# A minibinder against excinuclease ABC subunit C

The only tryptophan in the target sequence sits on a helix, among leucines and acidic side chains, with a strand and a loop nearby. This surface, on bacterial excinuclease ABC subunit C, is the site for an 84-residue helical minibinder. Every structure and every claim about binding here comes from computation, not measurement.

Target sequence: MLDKNEARREYKNTLQPMGVYCLTNSKNGKMFIGSSMNVNNIFNRISFQLKLGSYTNEDVQKDYNLLGEAAFSFKVLDYLKPVDELGYDYKADLQVLEELWLEKLQPYGKSGYNTKNK

Starting binder: NEDDAPVTPEDRERLGRFVKALMRLLRIYRRFAERAGEEEAARLFEEFYRLLSEGLERLAGMSDREVNRFKRFAEFAFEEARRR

Predicted complex (target, then binder):
């Protein structure tokens, strides 16, 4: 049976990479920035939704329908390192990291697909 | 000279929001470093937090030159924190 420190390390090692990603339209340079608890999975999920016509960002969906999948690229901008604390909720921390990247890159209006929320 | 670049009111507001968010991230990173026993990293994150807080309080009264220097420090602090 693992001791507490081993259990924390094993839990931490099972976490998927989490962080902030950027979806970029190479034809117009527009960016969409989001965050995910699993950055390895999020692009496949977005791609699947775009192919079905059901992606929640209507402007991204519209450009995907017009320009095709080849116009879009995916990049992980930053990772959030896990802690060795069982049951830690990273959602608020990811939101802070995403906010930093939104302020840095300003993917709004002509520059992107994000909408400003207050 | 980059320090002499004009600073609009919107540029100043954006920097303020970036610094506020960075200060929140530094508290998270300090907690992570403390949990990991990384005392030097924790002290660095605390020092960055303090310097950014002082700059944020002064931001409205800074000259364009001072704003541009503060922006470069904030960007340096962010990149340095990410390396740790």
């Amino acid at each position: 049976m693992l001791d507490k420190n081993e259990a924390r390390r094993e839990y931490k090692n099972t976490l998927q990479p989490m962080g902030v990603y950027c979806l970029t339209n190479s034809k117009n340079g527009k960016m969409f920035i989001g965050s995910s608890m699993n950055v390895n999975n999020i692009f496949n999920r977005i791609s699947f939704q775009l192919k079905l016509g059901s992606y929640t960002n209507e402007d991204v969906q519209k450009d995907y329908n017009l320009l095709g999948e080849a116009a879009f690229s995916f990049k992980v901008l930053d990772y959030l390192k896990p802690v060795d604390e069982l049951g830690y909720d990273y959602k608020a921390d990811l939101q802070v990291l995403e906010e930093l990247w939104l302020e840095k890159l300003q993917p709004y209006g002509k520059s992107g697909y994000n909408t400003k929320n207050k | 000279n980059e320090d002499d670049a004009p600073v609009t009111p919107e540029d100043r507001e954006r920097l303020g929001r970036f610094v506020k968010a960075l200060m929140r991230l530094l508290r998270i990173y300090r907690r992570f470093a403390e949990r990991a026993g990384e005392e030097e990293a924790a002290r660095l994150f605390e020092e960055f937090y303090r310097l950014l807080s002082e700059g944020l309080e002064r931001l409205a009264g800074m000259s364009d030159r001072e704003v541009n220097r503060f922006k470069r420090f904030a960007e340096f602090a962010f990149e340095e924190a990410r390396r740790r």

Each variant is made from the baseline, the best design up to that point, and compared with it.

## The middle of helix 1

Following L25F, the binder is predicted to bind less tightly. Binder L25 rests against V96, L97 and L100, a nonpolar patch on the target helix. Phenylalanine keeps both leucines but loses V96, which suggests that a flat ring fits this patch less well than a branched chain.

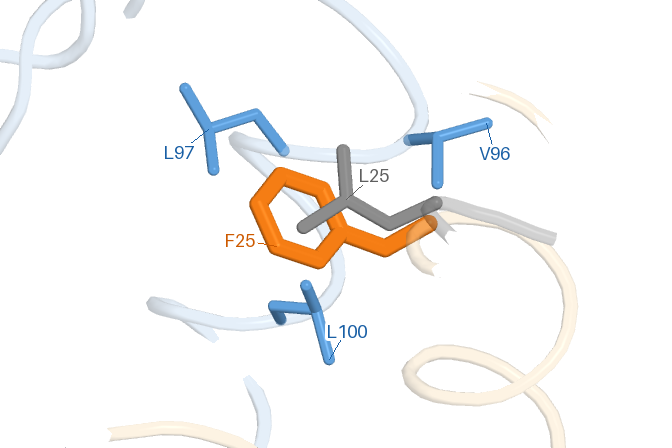
L25F beside target V96, L97 and L100, with the old side chain gray, the new one orange and the target's residues blue. Each close-up shows one of several predicted models, with close polar atoms joined by dashes; the discussion ignores those that don't recur across predictions.

With R24K, the binder appears in the model to bind more tightly. Arginine and lysine both lie against target V96 and form a salt bridge with target E99, so the contacts do not explain the gain. The swap keeps a positive charge opposite the acid, and it enters the baseline.

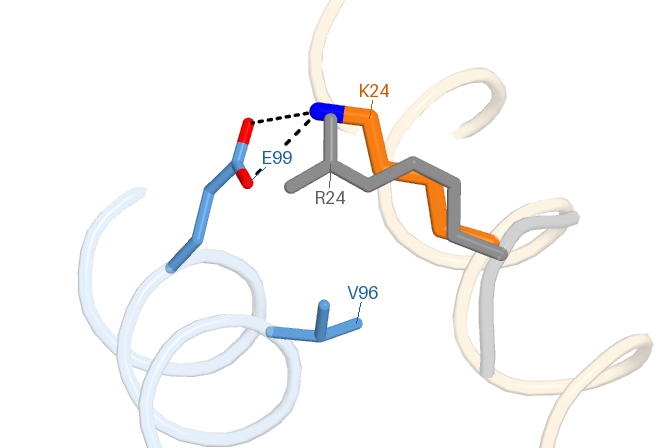
R24K with target V96 and E99.

## The two ends of helix 1 and the N-terminus

When P9E and F32H are applied, the predicted hold on the target strengthens. Binder position 9 makes no lasting contact in either form. Binder F32 leans on target V83 and Y88, while histidine keeps V83 and hydrogen-bonds to target Y88 and D93. A polar ring plausibly suits this partly polar edge, though the two swaps are not separated. Both are carried forward.

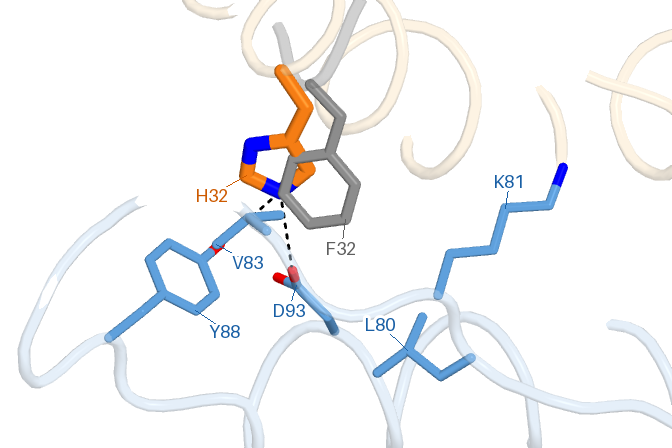
F32H among target L80, K81, V83, Y88 and D93.

Following D3E, the binder is expected to bind about as tightly as the baseline. The swap lengthens an acid in the binder's N-terminal loop, and neither residue engages the target. D3 stays.

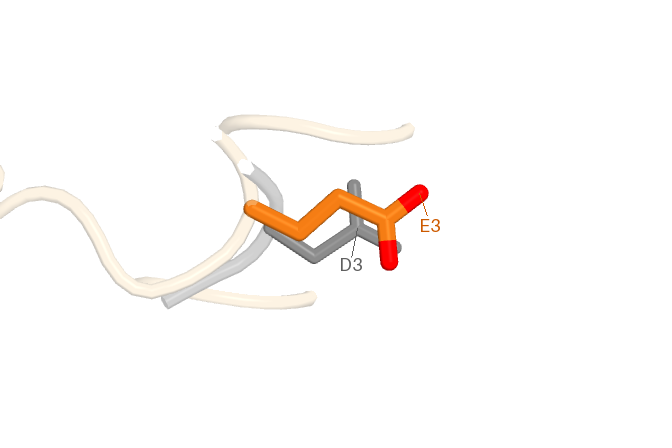
D3E, with no target residue near enough to draw.

## The C-terminus and its partner swaps

With R50E and R84H, modelled binding is weaker. Binder position 50, on helix 2, has no stable target contact before or after. Position 84 keeps its backbone hydrogen bond to target K81. The contacts leave the loss unexplained.

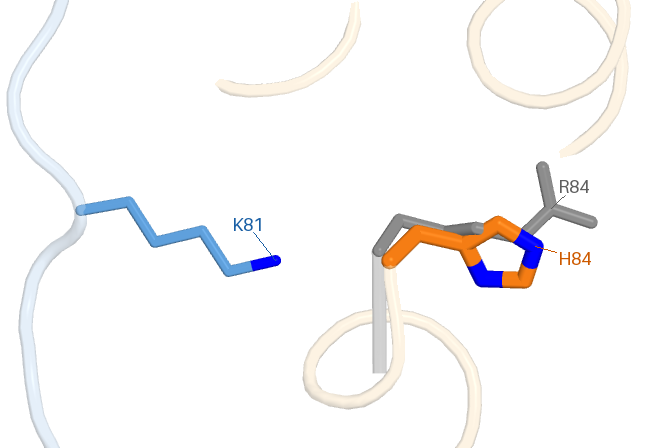
R84H next to target K81.

When R82L and R84L are applied, the predicted interaction weakens sharply. Binder R82 lies along target D78 and forms a salt bridge with it. Leucine still touches D78 and adds target W101, but it cannot pair with the charge. Since L84 keeps the backbone bond to target K81, the lost salt bridge is the likelier cause.

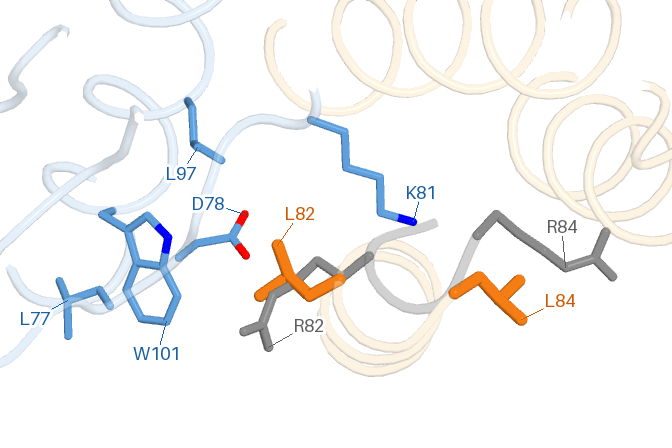
R82L and R84L near target L77, D78, K81, L97 and W101.

Following I28K and R84Y, the binder is predicted to bind far less tightly. Binder I28 fits against target D93 and V96, and lysine trades that packing for a salt bridge with D93. Y84 preserves the bond to target K81. The likely reading is that an ion pair does not make up for close packing at position 28.

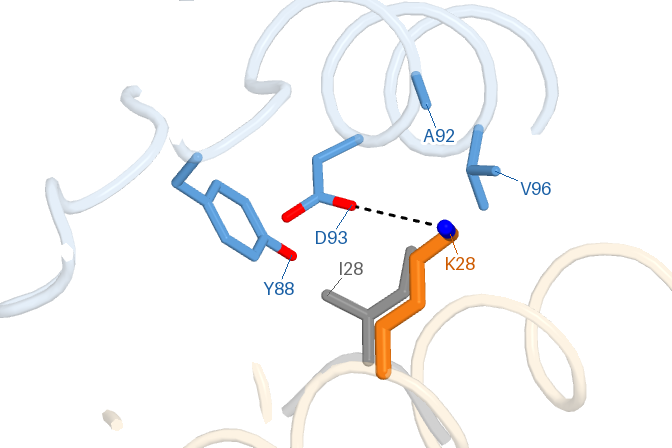
I28K with target Y88, A92, D93 and V96.

With R84H alone, the binder appears just as tightly bound in the prediction. The backbone bond to target K81 persists, and binder F18 picks up target K104. The earlier loss with R50E and R84H therefore points to R50E or to the combination. Reversing a charge away from the interface might disturb the binder's own fold or its overall attraction to this acidic site. The baseline keeps R84.

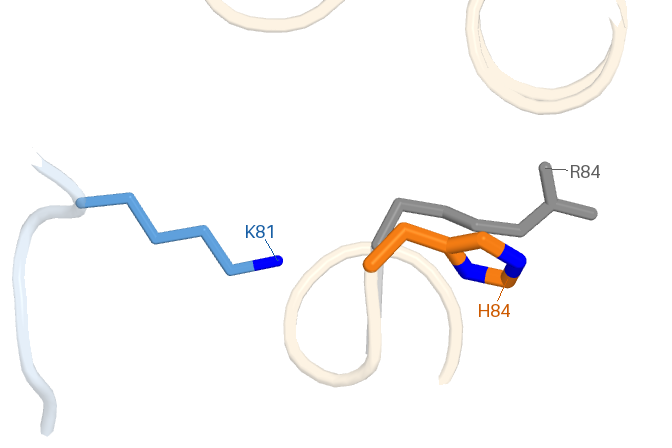
R84H and target K81.

## Helix 1 along the target helix

When L22T is applied, computed binding weakens greatly. Binder L22 sits against target L100, which the shorter, polar threonine only grazes. Binder L25 also loses target V96, and binder R17 is no longer close to the like charge of target K116. This single swap suggests that position 22 helps seat the surrounding helix, perhaps through leucine's reach and its preference for helical structure.

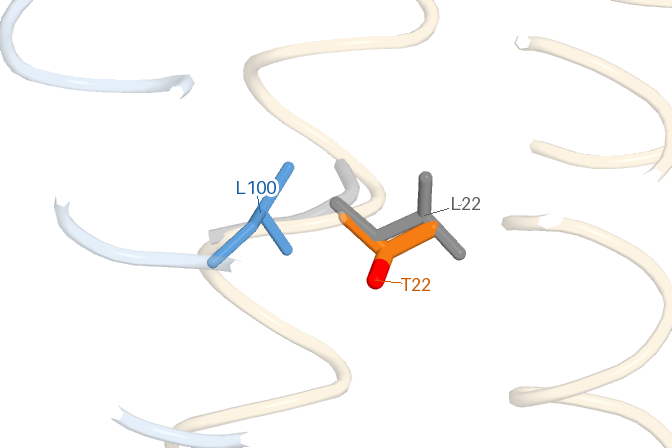
L22T opposite target L100.

Following I28P and R31E, predicted binding is much weaker. Proline keeps target D93 but loses V96, and it lacks the backbone NH that a helix needs. Binder R31 hydrogen-bonds to target Y88, whereas glutamate finds no regular partner on this acidic surface. Binder A21 also loses target E99. Either swap could account for the drop.

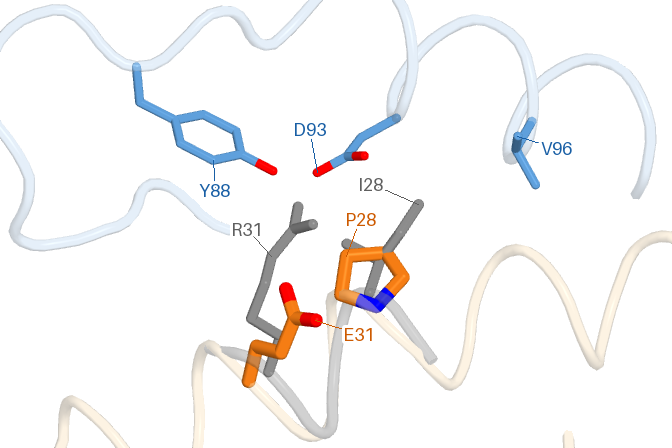
I28P and R31E with target Y88, D93 and V96.

With R17Y and I28Y, the modelled binder holds the target far less tightly. Binder R17 lies against target E103 and forms a salt bridge with it, and tyrosine makes no lasting contact there. Y28 leaves target V96 and spreads across L80, K81, V83, Y88, Y90 and D93, hydrogen-bonding to the K81 backbone.

Binder R14 takes over the salt bridge with target E103, and binder R31 gains one with target E85. Meanwhile binder A21 and K24 lose their contact and salt bridge, respectively, with target E99, and binder L25 loses target V96. The large ring may be levering the helices apart, although R17Y could contribute. New contacts at the edge do not appear to repay losses in the center.

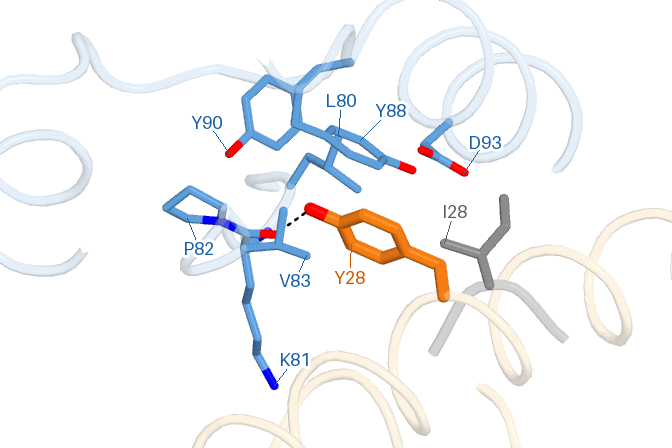
I28Y among target L80, K81, P82, V83, Y88, Y90 and D93.

## Around the far end of the target helix

When F18M and R83M are applied, the interaction is expected to weaken. Binder F18 spans target L100 and E103, but methionine reaches only E103. Position 83 loses a glancing touch on target K81. Binder F78 gains target K104, while binder L25 loses L100. Reduced cover over L100 by position 18 is a plausible cause, though it is not isolated.

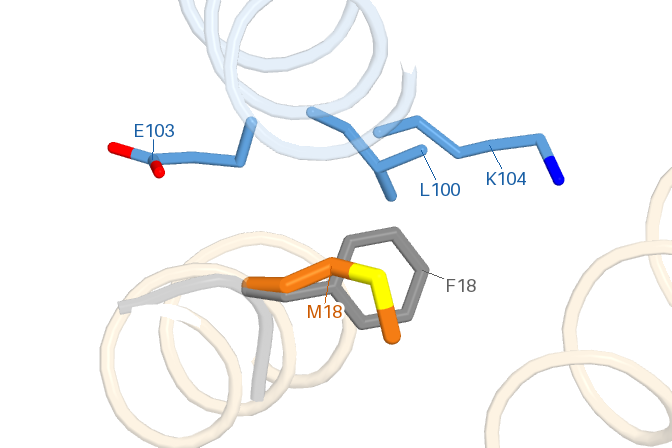
F18M beside target L100, E103 and K104.

Following R14Y and R35H, the binder is predicted to bind much less tightly. Binder R14 hydrogen-bonds to the backbone of target E103 and K104, where the helix ends, and touches target Q106. Tyrosine keeps only Q106. Binder R35 forms a salt bridge with target E85, which histidine exchanges for a hydrogen bond to the backbone of target D84. Binder F18 gains target K104, but a polar anchor is lost at each end of helix 1, and either may matter.

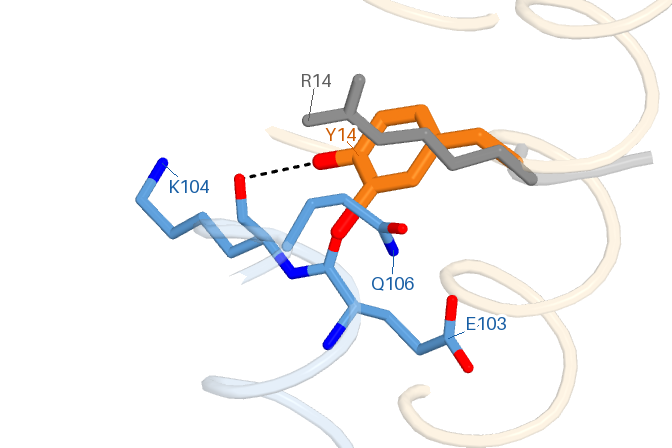
R14Y with target E103, K104 and Q106.

With R14Q and F78L, the binder appears in the model to bind more tightly. Glutamine keeps the bond to the target's E103 backbone and the contact with Q106, giving up the bond to K104. Binder F78 touches target L100 and W101, and leucine keeps only L100. Binder F18 gains target K104, and binder L25 loses L100. Smaller side chains may let the surfaces settle together, but the contacts offer no clear explanation. Both swaps join the baseline.

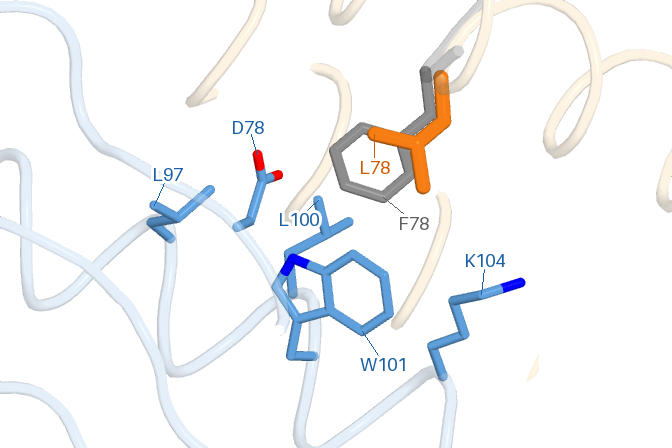
F78L near target D78, L97, L100, W101 and K104.

When Q14R and R82Y are applied, predicted binding weakens drastically, and the binder cannot be placed on the target with confidence. No new contacts can be trusted. In the baseline, binder R82 pairs with target D78 and hydrogen-bonds to the backbone of target L77. Arginine at 14 is compatible with earlier baselines, so suspicion falls on R82Y, in line with the variant carrying R82L.

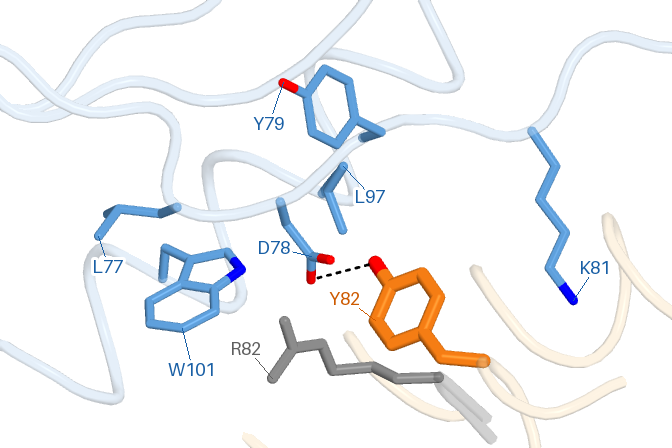
R82Y with target L77, D78, Y79, K81, L97 and W101.

Following Q14K and L22I, the binder is expected to bind far less tightly. Lysine touches target Q106 but drops the bond to the E103 backbone. Isoleucine still meets target L100, yet binder A21 loses target E99, L25 loses V96, and H32 stops resting on Y88. Isoleucine, like threonine, branches close to the backbone, and both variants pull L25 off V96. That shape may be unsuitable at position 22, though Q14K could share the blame.

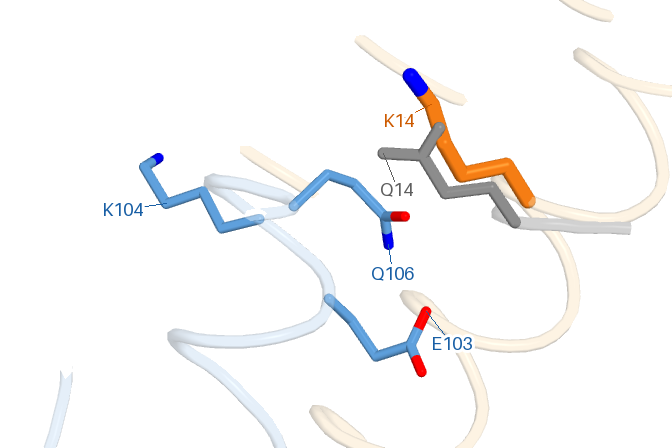
Q14K beside target E103, K104 and Q106.

## The full interface

The best design carries P9E, R14Q, R24K, F32H and F78L. It is predicted to bind far more tightly than the starting binder, with a confidently modelled interface.

Final binder: NEDDAPVTEEDREQLGRFVKALMKLLRIYRRHAERAGEEEAARLFEEFYRLLSEGLERLAGMSDREVNRFKRFAEFALEEARRR

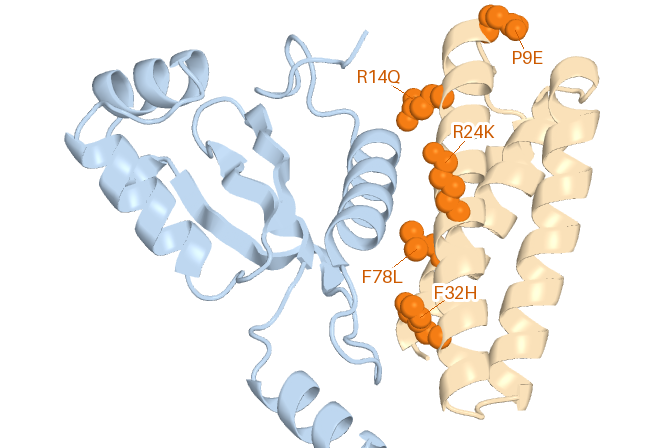
The final complex, with the target pale blue, the binder pale orange and the side chains that differ from the start as orange spheres.

The predictions favor a nonpolar center over target V96, L97 and L100, supplied by binder F18, A21, L22, L25, I28 and L78. The clearest preferences are for leucine at 22 and 25, each tested by a single swap. Touching target W101 does not appear necessary.

Around that center, they favor positive side chains facing the target's acids: binder R17 with E103, K24 with E99, R31 with D93, R35 with E85 and R82 with D78. They also favor a polar ring at 32, near target Y88 and D93, and a donor at 14 that reaches the target's E103 backbone. Position 84 bonds through its backbone and tolerates histidine. Apart from positions 24 and 84, the evidence on these polar sites comes from paired swaps and is less certain.

The predictions argue against phenylalanine at 25 and threonine at 22. More tentatively, they argue against isoleucine at 22, lysine, proline or tyrosine at 28, methionine at 18, glutamate at 50, and removing the arginine at 82. Treat any swap that pulls binder L25 or I28 away from target V96 with caution, whatever contacts it adds elsewhere.